Q: How does a binder grip a site made mostly of loops, where acidic side chains and histidines mix with glycines and a few greasy groups? That is the problem posed by a cupin domain-containing protein from Haloferax. Our binder is a nanobody, numbered sequentially rather than by an antibody scheme.

The target: MSYTKANYREVDELGGGLHFMRDVLETERLGFTVLECDPNWTGKAHDHAEEDHEEVYFLVSGDATLVVEGEKIPLETGDAVRVSPEDTRQFRNGDTESFVVVAGSP

The starting nanobody: QVQLVESGGGLVQPGGSLRLSCVDSRSISPYTILNWYRQAPGKERELVAALHDEDNIKYADSVKGRFTISRDNAKNTVYLQMRDLKPEDTAVYYCNLYDLRSYRPSPWGQGTQVTVSS

The two are predicted to dock like this:
């Protein structure tokens, strides 16, 4: 039996809220990121076409918008959005704190 | 092998200025987020500034209006210009680079000590 446990608060934040857990969890086939967003936090627009990563954004709490190829997708608590690797996405937080999980594979 | 080298720290009086530099052996990509952190004795490392791109810069509240993050792509160098320094800014300062596509930050460097005292 093999497992690895970590708390996201043990991971140094990057980019003002991103906690990349892949290394601390030692995952081989999954990306797993916790994002604690301050009000009005905006992520960098990007894609994963070269890495061929499918991602799901899950809004645990708060209010936000995920922009996918220019389309603004409003998110409320409990919403999940799958994003294809080739599509450009940008996360835009609302005016309150939000908590987000982003999972990706491979 | 990736190696970050911070420099520019030192001893300065309150109200003084310093400019920190961070040199990375890698090329900076369009997806790289450029970060400065600091860690005071007995405290956790905290984000000071993050440069996502020229229109998307975040600063810690405690340094807003006093610190400026910037980059020189030709030299693969990230700067932190610090002005109006206060004793509470005393810490070891670290830079870190993150490429959004890799899910991995750069390894930490040794940092550069900034000490603000009269």
């Amino acid at each position: 039996m093999s497992y690895t446990k970590a708390n996201y608060r043990e991971v140094d934040e990057l980019g003002g809220g991103l906690h990349f857990m892949r290394d601390v969890l030692e995952t081989e086939r999954l990306g797993f990121t916790v994002l604690e967003c301050d009000p009005n936090w905006t992520g960098k627009a990007h894609d994963h076409a070269e890495e061929d990563h499918e991602e799901v954004y899950f809004l645990v709490s708060g209010d936000a918008t995920l922009v996918v190829e220019g389309e603004k997708i409003p998110l409320e608590t409990g919403d999940a959005v799958r994003v294809s690797p080739e599509d450009t996405r940008q996360f835009r937080n609302g005016d309150t704190e939000s908590f987000v999980v982003v999972a990706g594979s491979p | 092998q990736v190696q970050l080298v911070e420099s520019g720290g030192g001893l300065v009086q309150p109200g003084g200025s310093l400019r920190l530099s961070c040199v990375d052996s890698r090329s900076i990509s369009p997806y790289t987020i450029l970060n400065w952190y600091r860690q005071a004795p007995g405290k956790e490392r905290e984000l000071v500034a993050a440069l996502h791109d020229e229109d998307n810069i975040k600063y810690a509240d405690s340094v807003k209006g006093r610190f400026t993050i910037s980059r020189d792509n030709a030299k693969n160098t990230v700067y932190l210009q610090m002005r109006d320094l206060k004793p509470e800014d005393t810490a070891v300062y670290y830079c870190n680079l993150y490429d959004l596509r890799s899910y991995r930050p750069s390894p930490w460097g040794q940092g550069t000590q900034v000490t603000v005292s009269s």

A: Charged groups need partners to make up for the water they lose, while glycines offer little besides backbone. All structures here are computed, and every change in binding is a prediction rather than a measurement.

Q: The first round swaps Y to D at position 31 and N to Y at position 35, both in the binder's CDR1. What happens?

A: The pair is expected to reduce affinity. Y31 rests on the target's H46, and N35 hydrogen-bonds to the backbone of the target's G15. The variant has no reliable pose, so its contacts are unknown. The start remains the working design.

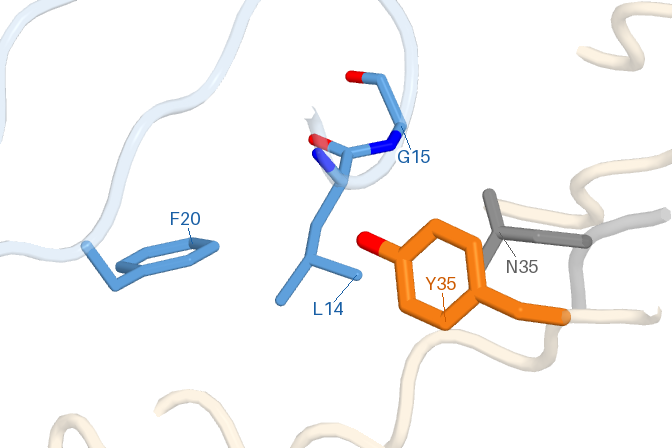
N to Y at position 35 near the target's L14, G15 and F20, with the old side chain gray, the new one orange and target residues blue. The close-ups each come from a single predicted structure, whose polar contacts are dashed; only those that persist from model to model count as bonds in the text.

Q: What about P to H at position 30, N to T at position 56 and P to L at position 105?

A: A predicted loss, so none is kept. P30 and N56 hydrogen-bond to the target's K44 and T42, and P105 in CDR3 lies against its L14. Without a trustworthy structure, no single swap can be blamed.

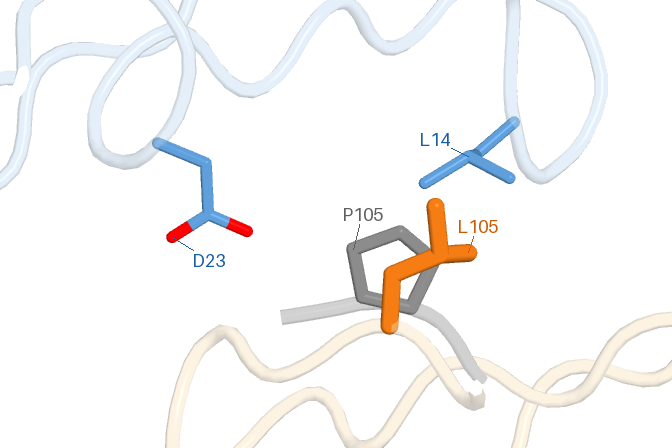
P to L at position 105, with the target's L14 and D23.

Q: And Y to K at position 31, H to Y at position 52 and L to E at position 100?

A: Predicted affinity is about unchanged, and the working design stays. K31 forms a salt bridge with the target's D47. Y52 in CDR2 packs more widely but loses histidine's hydrogen bond to the target's G15. E100 gives up packing on the target's K44 and H46 and sits near its like-charged E51. These effects may cancel.

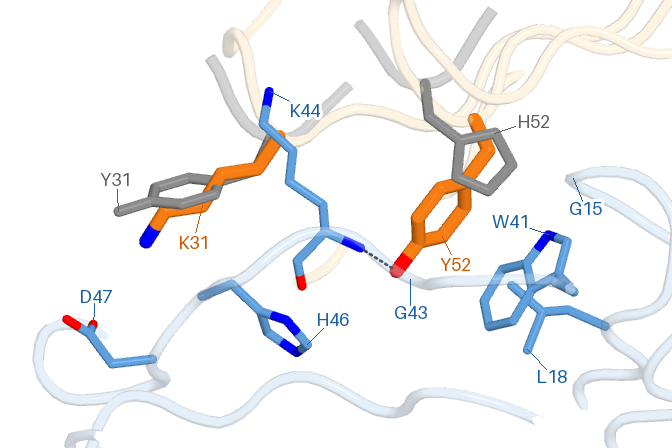
H to Y at position 52 and Y to K at position 31, with target residues including W41, K44 and D47.

Q: Next, T to I at position 32 and P to T at position 105?

A: The modelled interaction gets weaker, and both are dropped. T32 only grazes the target's K44, while P105 covers its L14. Threonine is more polar and less rigid than proline, but no dependable pose shows whether that matters.

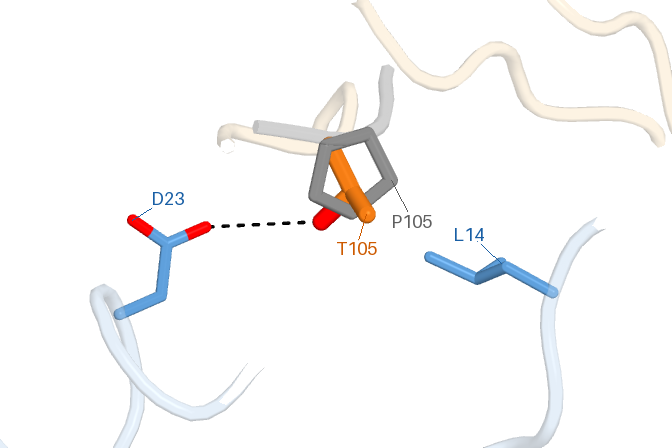
P to T at position 105, beside the target's L14 and D23.

Q: Y to P at position 31, I to F at position 33 and L to F at position 100?

A: These are expected to reduce affinity and are discarded. Proline removes the ring that lies on the target's H46, and the phenylalanines add bulk near its G15 and K44. Crowding is possible, though the variant cannot be placed with confidence.

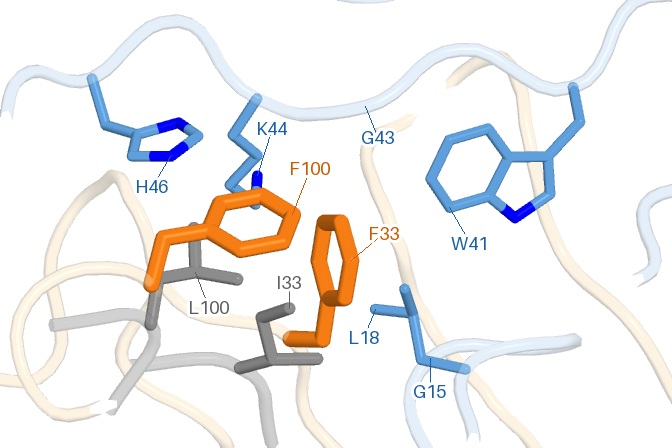
L to F at position 100 and I to F at position 33, with target residues including G15, K44 and H46.

Q: How do N to W at position 35 and Y to L at position 98 fare?

A: They bring a predicted loss and are set aside. Tryptophan cannot copy the small amide that bonds to the target's G15, and leucine replaces a ring lying on its L14 and F20. Either could matter, since the pose is uncertain.

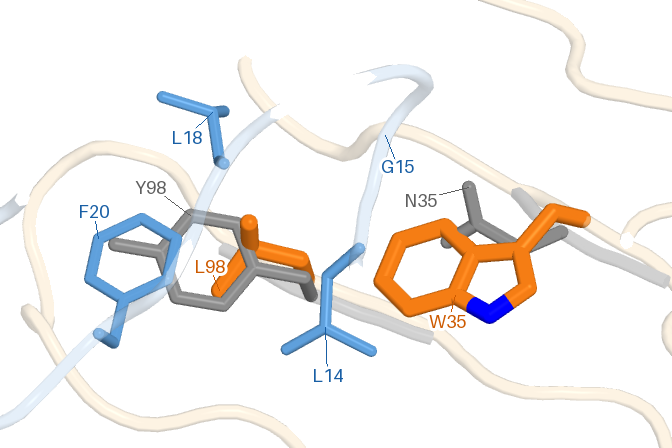
Y to L at position 98 and N to W at position 35, near the target's L14, G15 and F20.

Q: Within CDR3, what of L to V at position 100 and Y to L at position 103?

A: A large predicted gain, and this becomes the working design. V100 keeps leucine's packing on the target's K44 and H46. L103 sits against the target's E51 and H53, giving up tyrosine's packing on F20 and H48 and its hydrogen bond to E55. Elsewhere, the binder's D53 gains a salt bridge to the target's K44. Smaller side chains may let the nanobody settle better, but neither swap is tested alone.

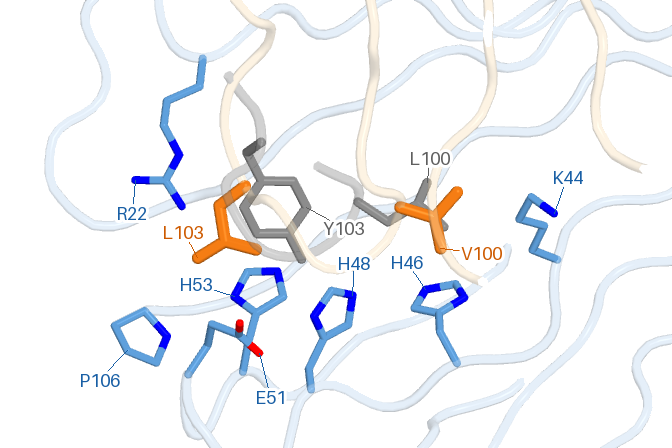
Y to L at position 103 and L to V at position 100, with target residues including K44, H46 and H53.

Q: Then K to E at position 58, Y to F at position 98 and P to L at position 105?

A: The modelled interaction gets stronger, and all three enter the working design. E58 loses lysine's bonds to the target's G16 and D38 but packs on its W41. F98 still covers the target's L14, which L105 only brushes. The binder's R101 gains a salt bridge to the target's D47, and its R104 is no longer close to the target's positive R22. These indirect changes may explain more than the swapped residues' own contacts.

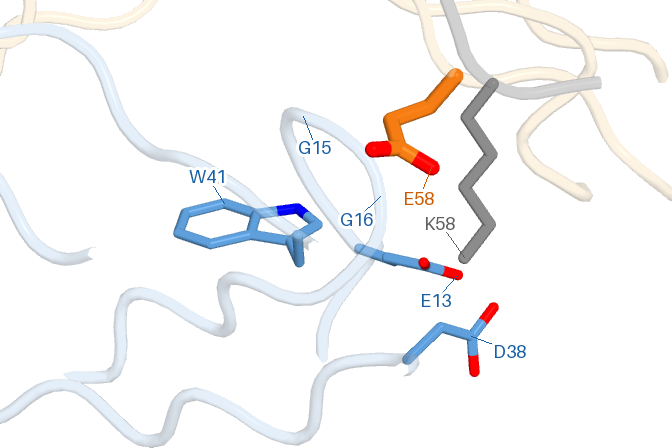
K to E at position 58, with the target's G16, D38 and W41.

Q: Y to T at position 31 with D to Q at position 53?

A: Affinity is expected to fall sharply, so neither stays. No credible pose emerges, but threonine lacks the ring that meets the target's H46, and neutral glutamine cannot form a salt bridge with its K44.

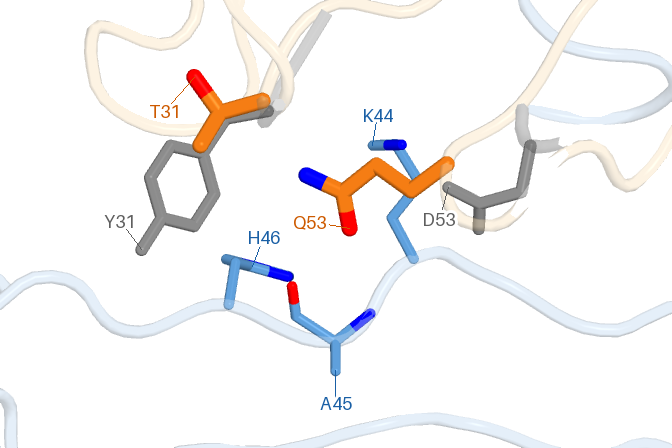
D to Q at position 53 and Y to T at position 31, laid onto the earlier design's pose by the target's K44 and H46.

Q: V to I at position 100 and L to P at position 103?

A: A predicted loss, and the working design holds. I100 keeps valine's partners. P103 still touches the target's F20 but no longer its H48, and the binder's R101 loses its bridge to the target's D47. Proline may be too short or too constraining here.

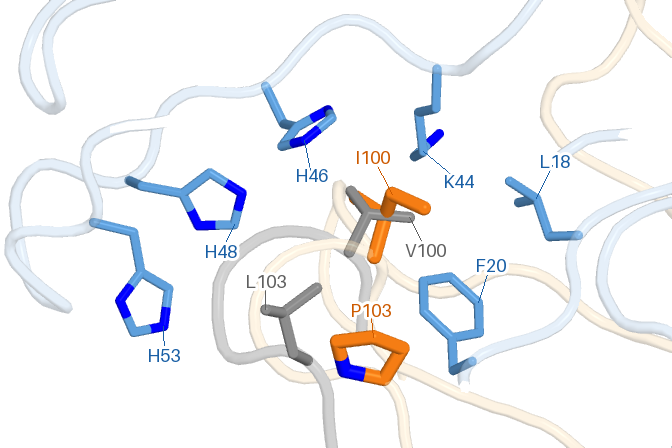
V to I at position 100 and L to P at position 103, with target residues including F20, H46 and H48.

Q: F to G at position 98, S to K at position 102 and L to I at position 103?

A: The modelled interaction is about as strong as before, so nothing is adopted. G98 nearly lets go of the target's L14, and K102 makes little contact. However, I103 fits against the target's F20, H48 and H53, and the binder's I33 picks up L14, perhaps compensating for the missing ring.

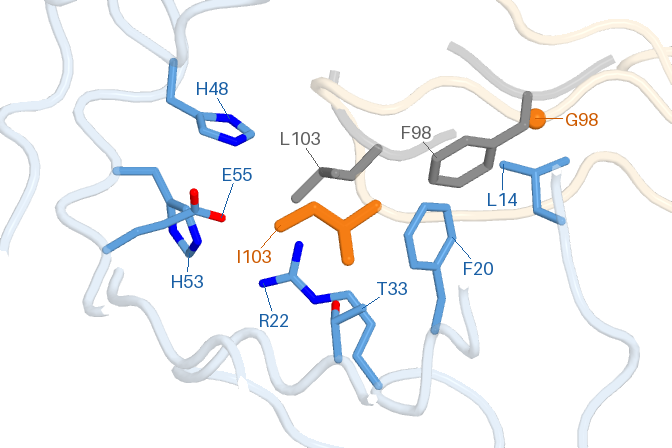
L to I at position 103 and F to G at position 98, with target residues including L14, F20 and H48.

Q: P to K at position 30 and R to G at position 101?

A: There is no clear predicted change, and the working design stands. Both positions keep their backbone hydrogen bonds, to the target's K44 and H48 respectively. Arginine's bridge to the target's D47 disappears, but the binder's Y31 now hydrogen-bonds there, which may make up for it.

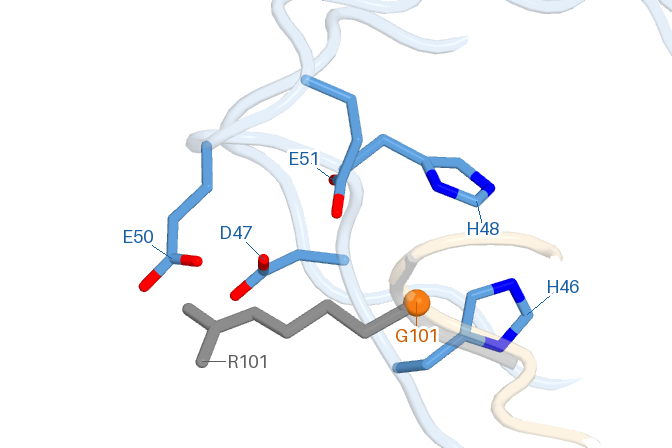
R to G at position 101, with the target's D47, H48 and E50.

Q: Y to K at position 31, this time with A to T at position 50?

A: The modelled interaction gets much weaker, with no convincing pose, and both are rejected. K31 appeared earlier in a neutral combination, so suspicion leans toward T50. The binder's A50 lies against the target's G15, where a branched side chain may not fit.

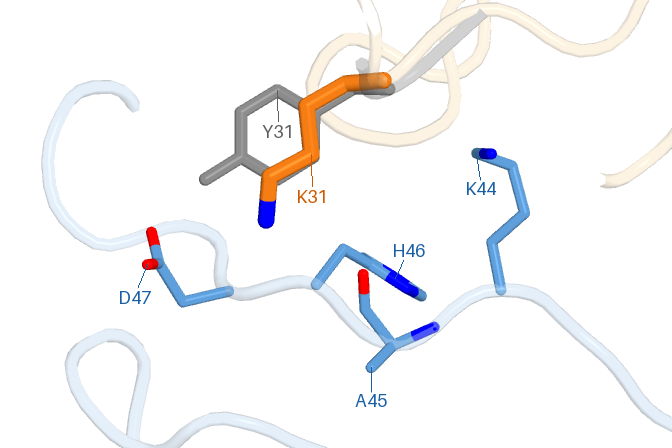
Y to K at position 31, laid onto the earlier design's pose near the target's H46 and D47.

Q: N to E at position 96 and L to R at position 103?

A: A large predicted loss, so neither carries forward. N96 skims the target's L14, and L103 packs on its F20 and H48. Burying charges beside those groups could be costly, though there is no reliable structure to confirm it.

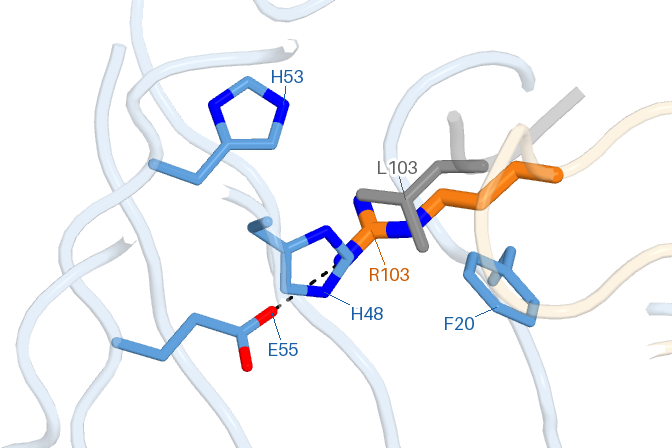
L to R at position 103, among the target's F20, H48, H53 and E55.

Q: P to E at position 30 and N to S at position 35?

A: These are expected to reduce affinity greatly and are dropped. The pose is unresolved. Serine may be too short to keep asparagine's bond to the target's G15, and glutamate adds negative charge facing an acidic protein.

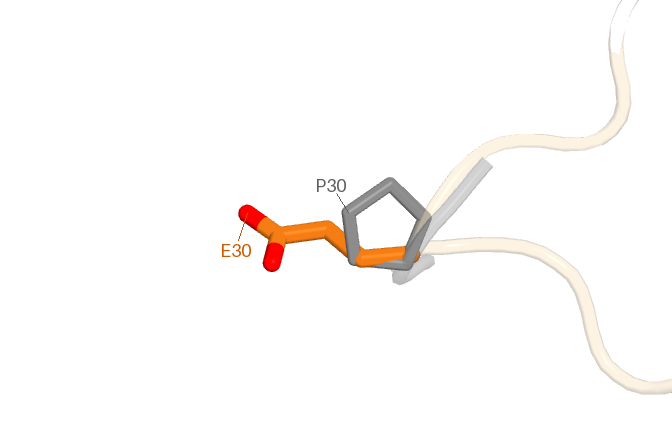
P to E at position 30, with no target residue close enough to be drawn.

Q: R to Y at position 101 and S to H at position 102?

A: The modelled interaction weakens, leaving the working design as it is. Y101 keeps the backbone bond to the target's H48 and packs on its D47 and E50, while H102 hydrogen-bonds to E50. Arginine's salt bridge goes, but glycine lost it too without evident cost, so the contacts leave this result unexplained.

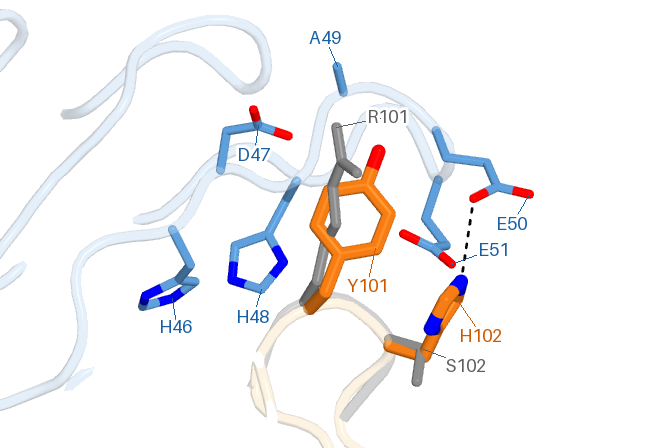
R to Y at position 101 and S to H at position 102, with target residues including D47, H48 and E50.

Q: A to Q at position 50 and F to L at position 98?

A: A steep predicted loss, with no dependable pose, and neither is retained. Position 98 accepted even glycine in one combination, which points toward Q50. Like threonine, it may crowd the target's G15.

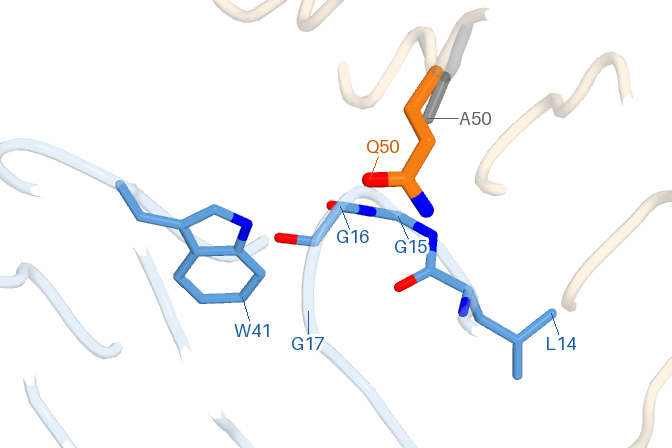
A to Q at position 50, laid onto the earlier design's pose beside the target's G15, G16 and W41.

Q: In CDR2, H to L at position 52 and E to K at position 58?

A: Together they are expected to enhance affinity, and they join the working design. L52 loses histidine's hydrogen bond to the target's G15 but packs on its G15 and G43 and keeps the backbone bond to its K44. The restored K58 rests on the target's W41. The binder's N35 and L105 now pack on the target's L14, so a snugger fit may be responsible.

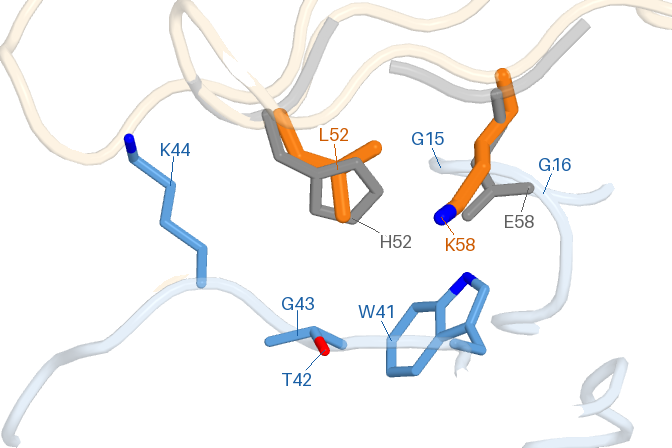
H to L at position 52 and E to K at position 58, with target residues including G15, W41 and G43.

Q: D to I at position 53, S to I at position 102 and L to F at position 105?

A: The modelled interaction becomes far weaker, and all are discarded. No firm pose is available. Isoleucine at 53 cannot pair with the target's K44, echoing the glutamine variant, although added bulk in CDR3 could also contribute.

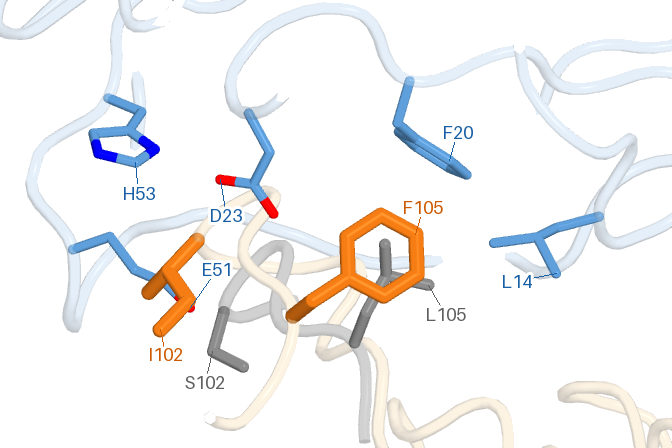
L to F at position 105 and S to I at position 102, with target residues including L14, F20 and E51.

Q: Which design comes out best?

A: The one carrying L52, F98, V100, L103 and L105, with position 58 back at lysine. It shows a large predicted gain over the start, and its modelled interface is confident.

Its sequence: QVQLVESGGGLVQPGGSLRLSCVDSRSISPYTILNWYRQAPGKERELVAALLDEDNIKYADSVKGRFTISRDNAKNTVYLQMRDLKPEDTAVYYCNLFDVRSLRLSPWGQGTQVTVSS

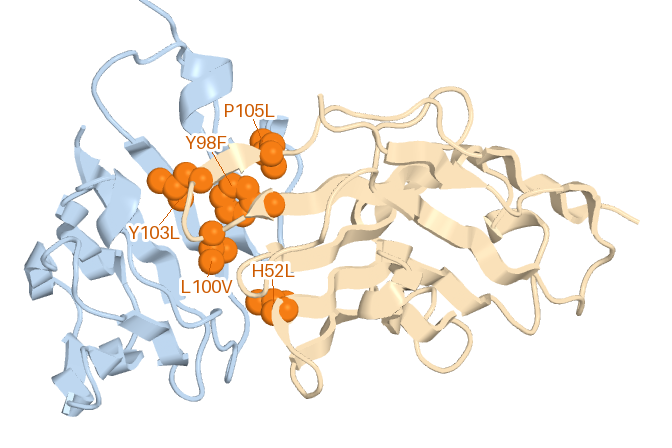
The final complex, with the target pale blue, the binder pale orange and side chains that differ from the start as orange spheres.

Q: What does this target want from a binder?

A: The predictions favor moderate nonpolar side chains: V100 on the target's K44 and H46, L103 on its F20, H48 and H53, and L52 on its G15 and G43. The binder's F98 and L105 cover the target's L14, although the ring at 98 appears replaceable.

They also favor keeping a small A50 and a hydrogen-bonding N35 against the target's G15, an acidic D53 opposite its K44, and Y31 on its H46. The binder's framework residues Y37, R45, L47 and W108 meet the target's D12 and E13, but are never varied. At binder positions 30 and 101, backbone bonds may matter more than side chains.

The changes to avoid appear to be extra bulk at 35 or 50, loss of the charge at 53, and arginine or proline at 103. Because every swap comes with others, each of these preferences remains an inference.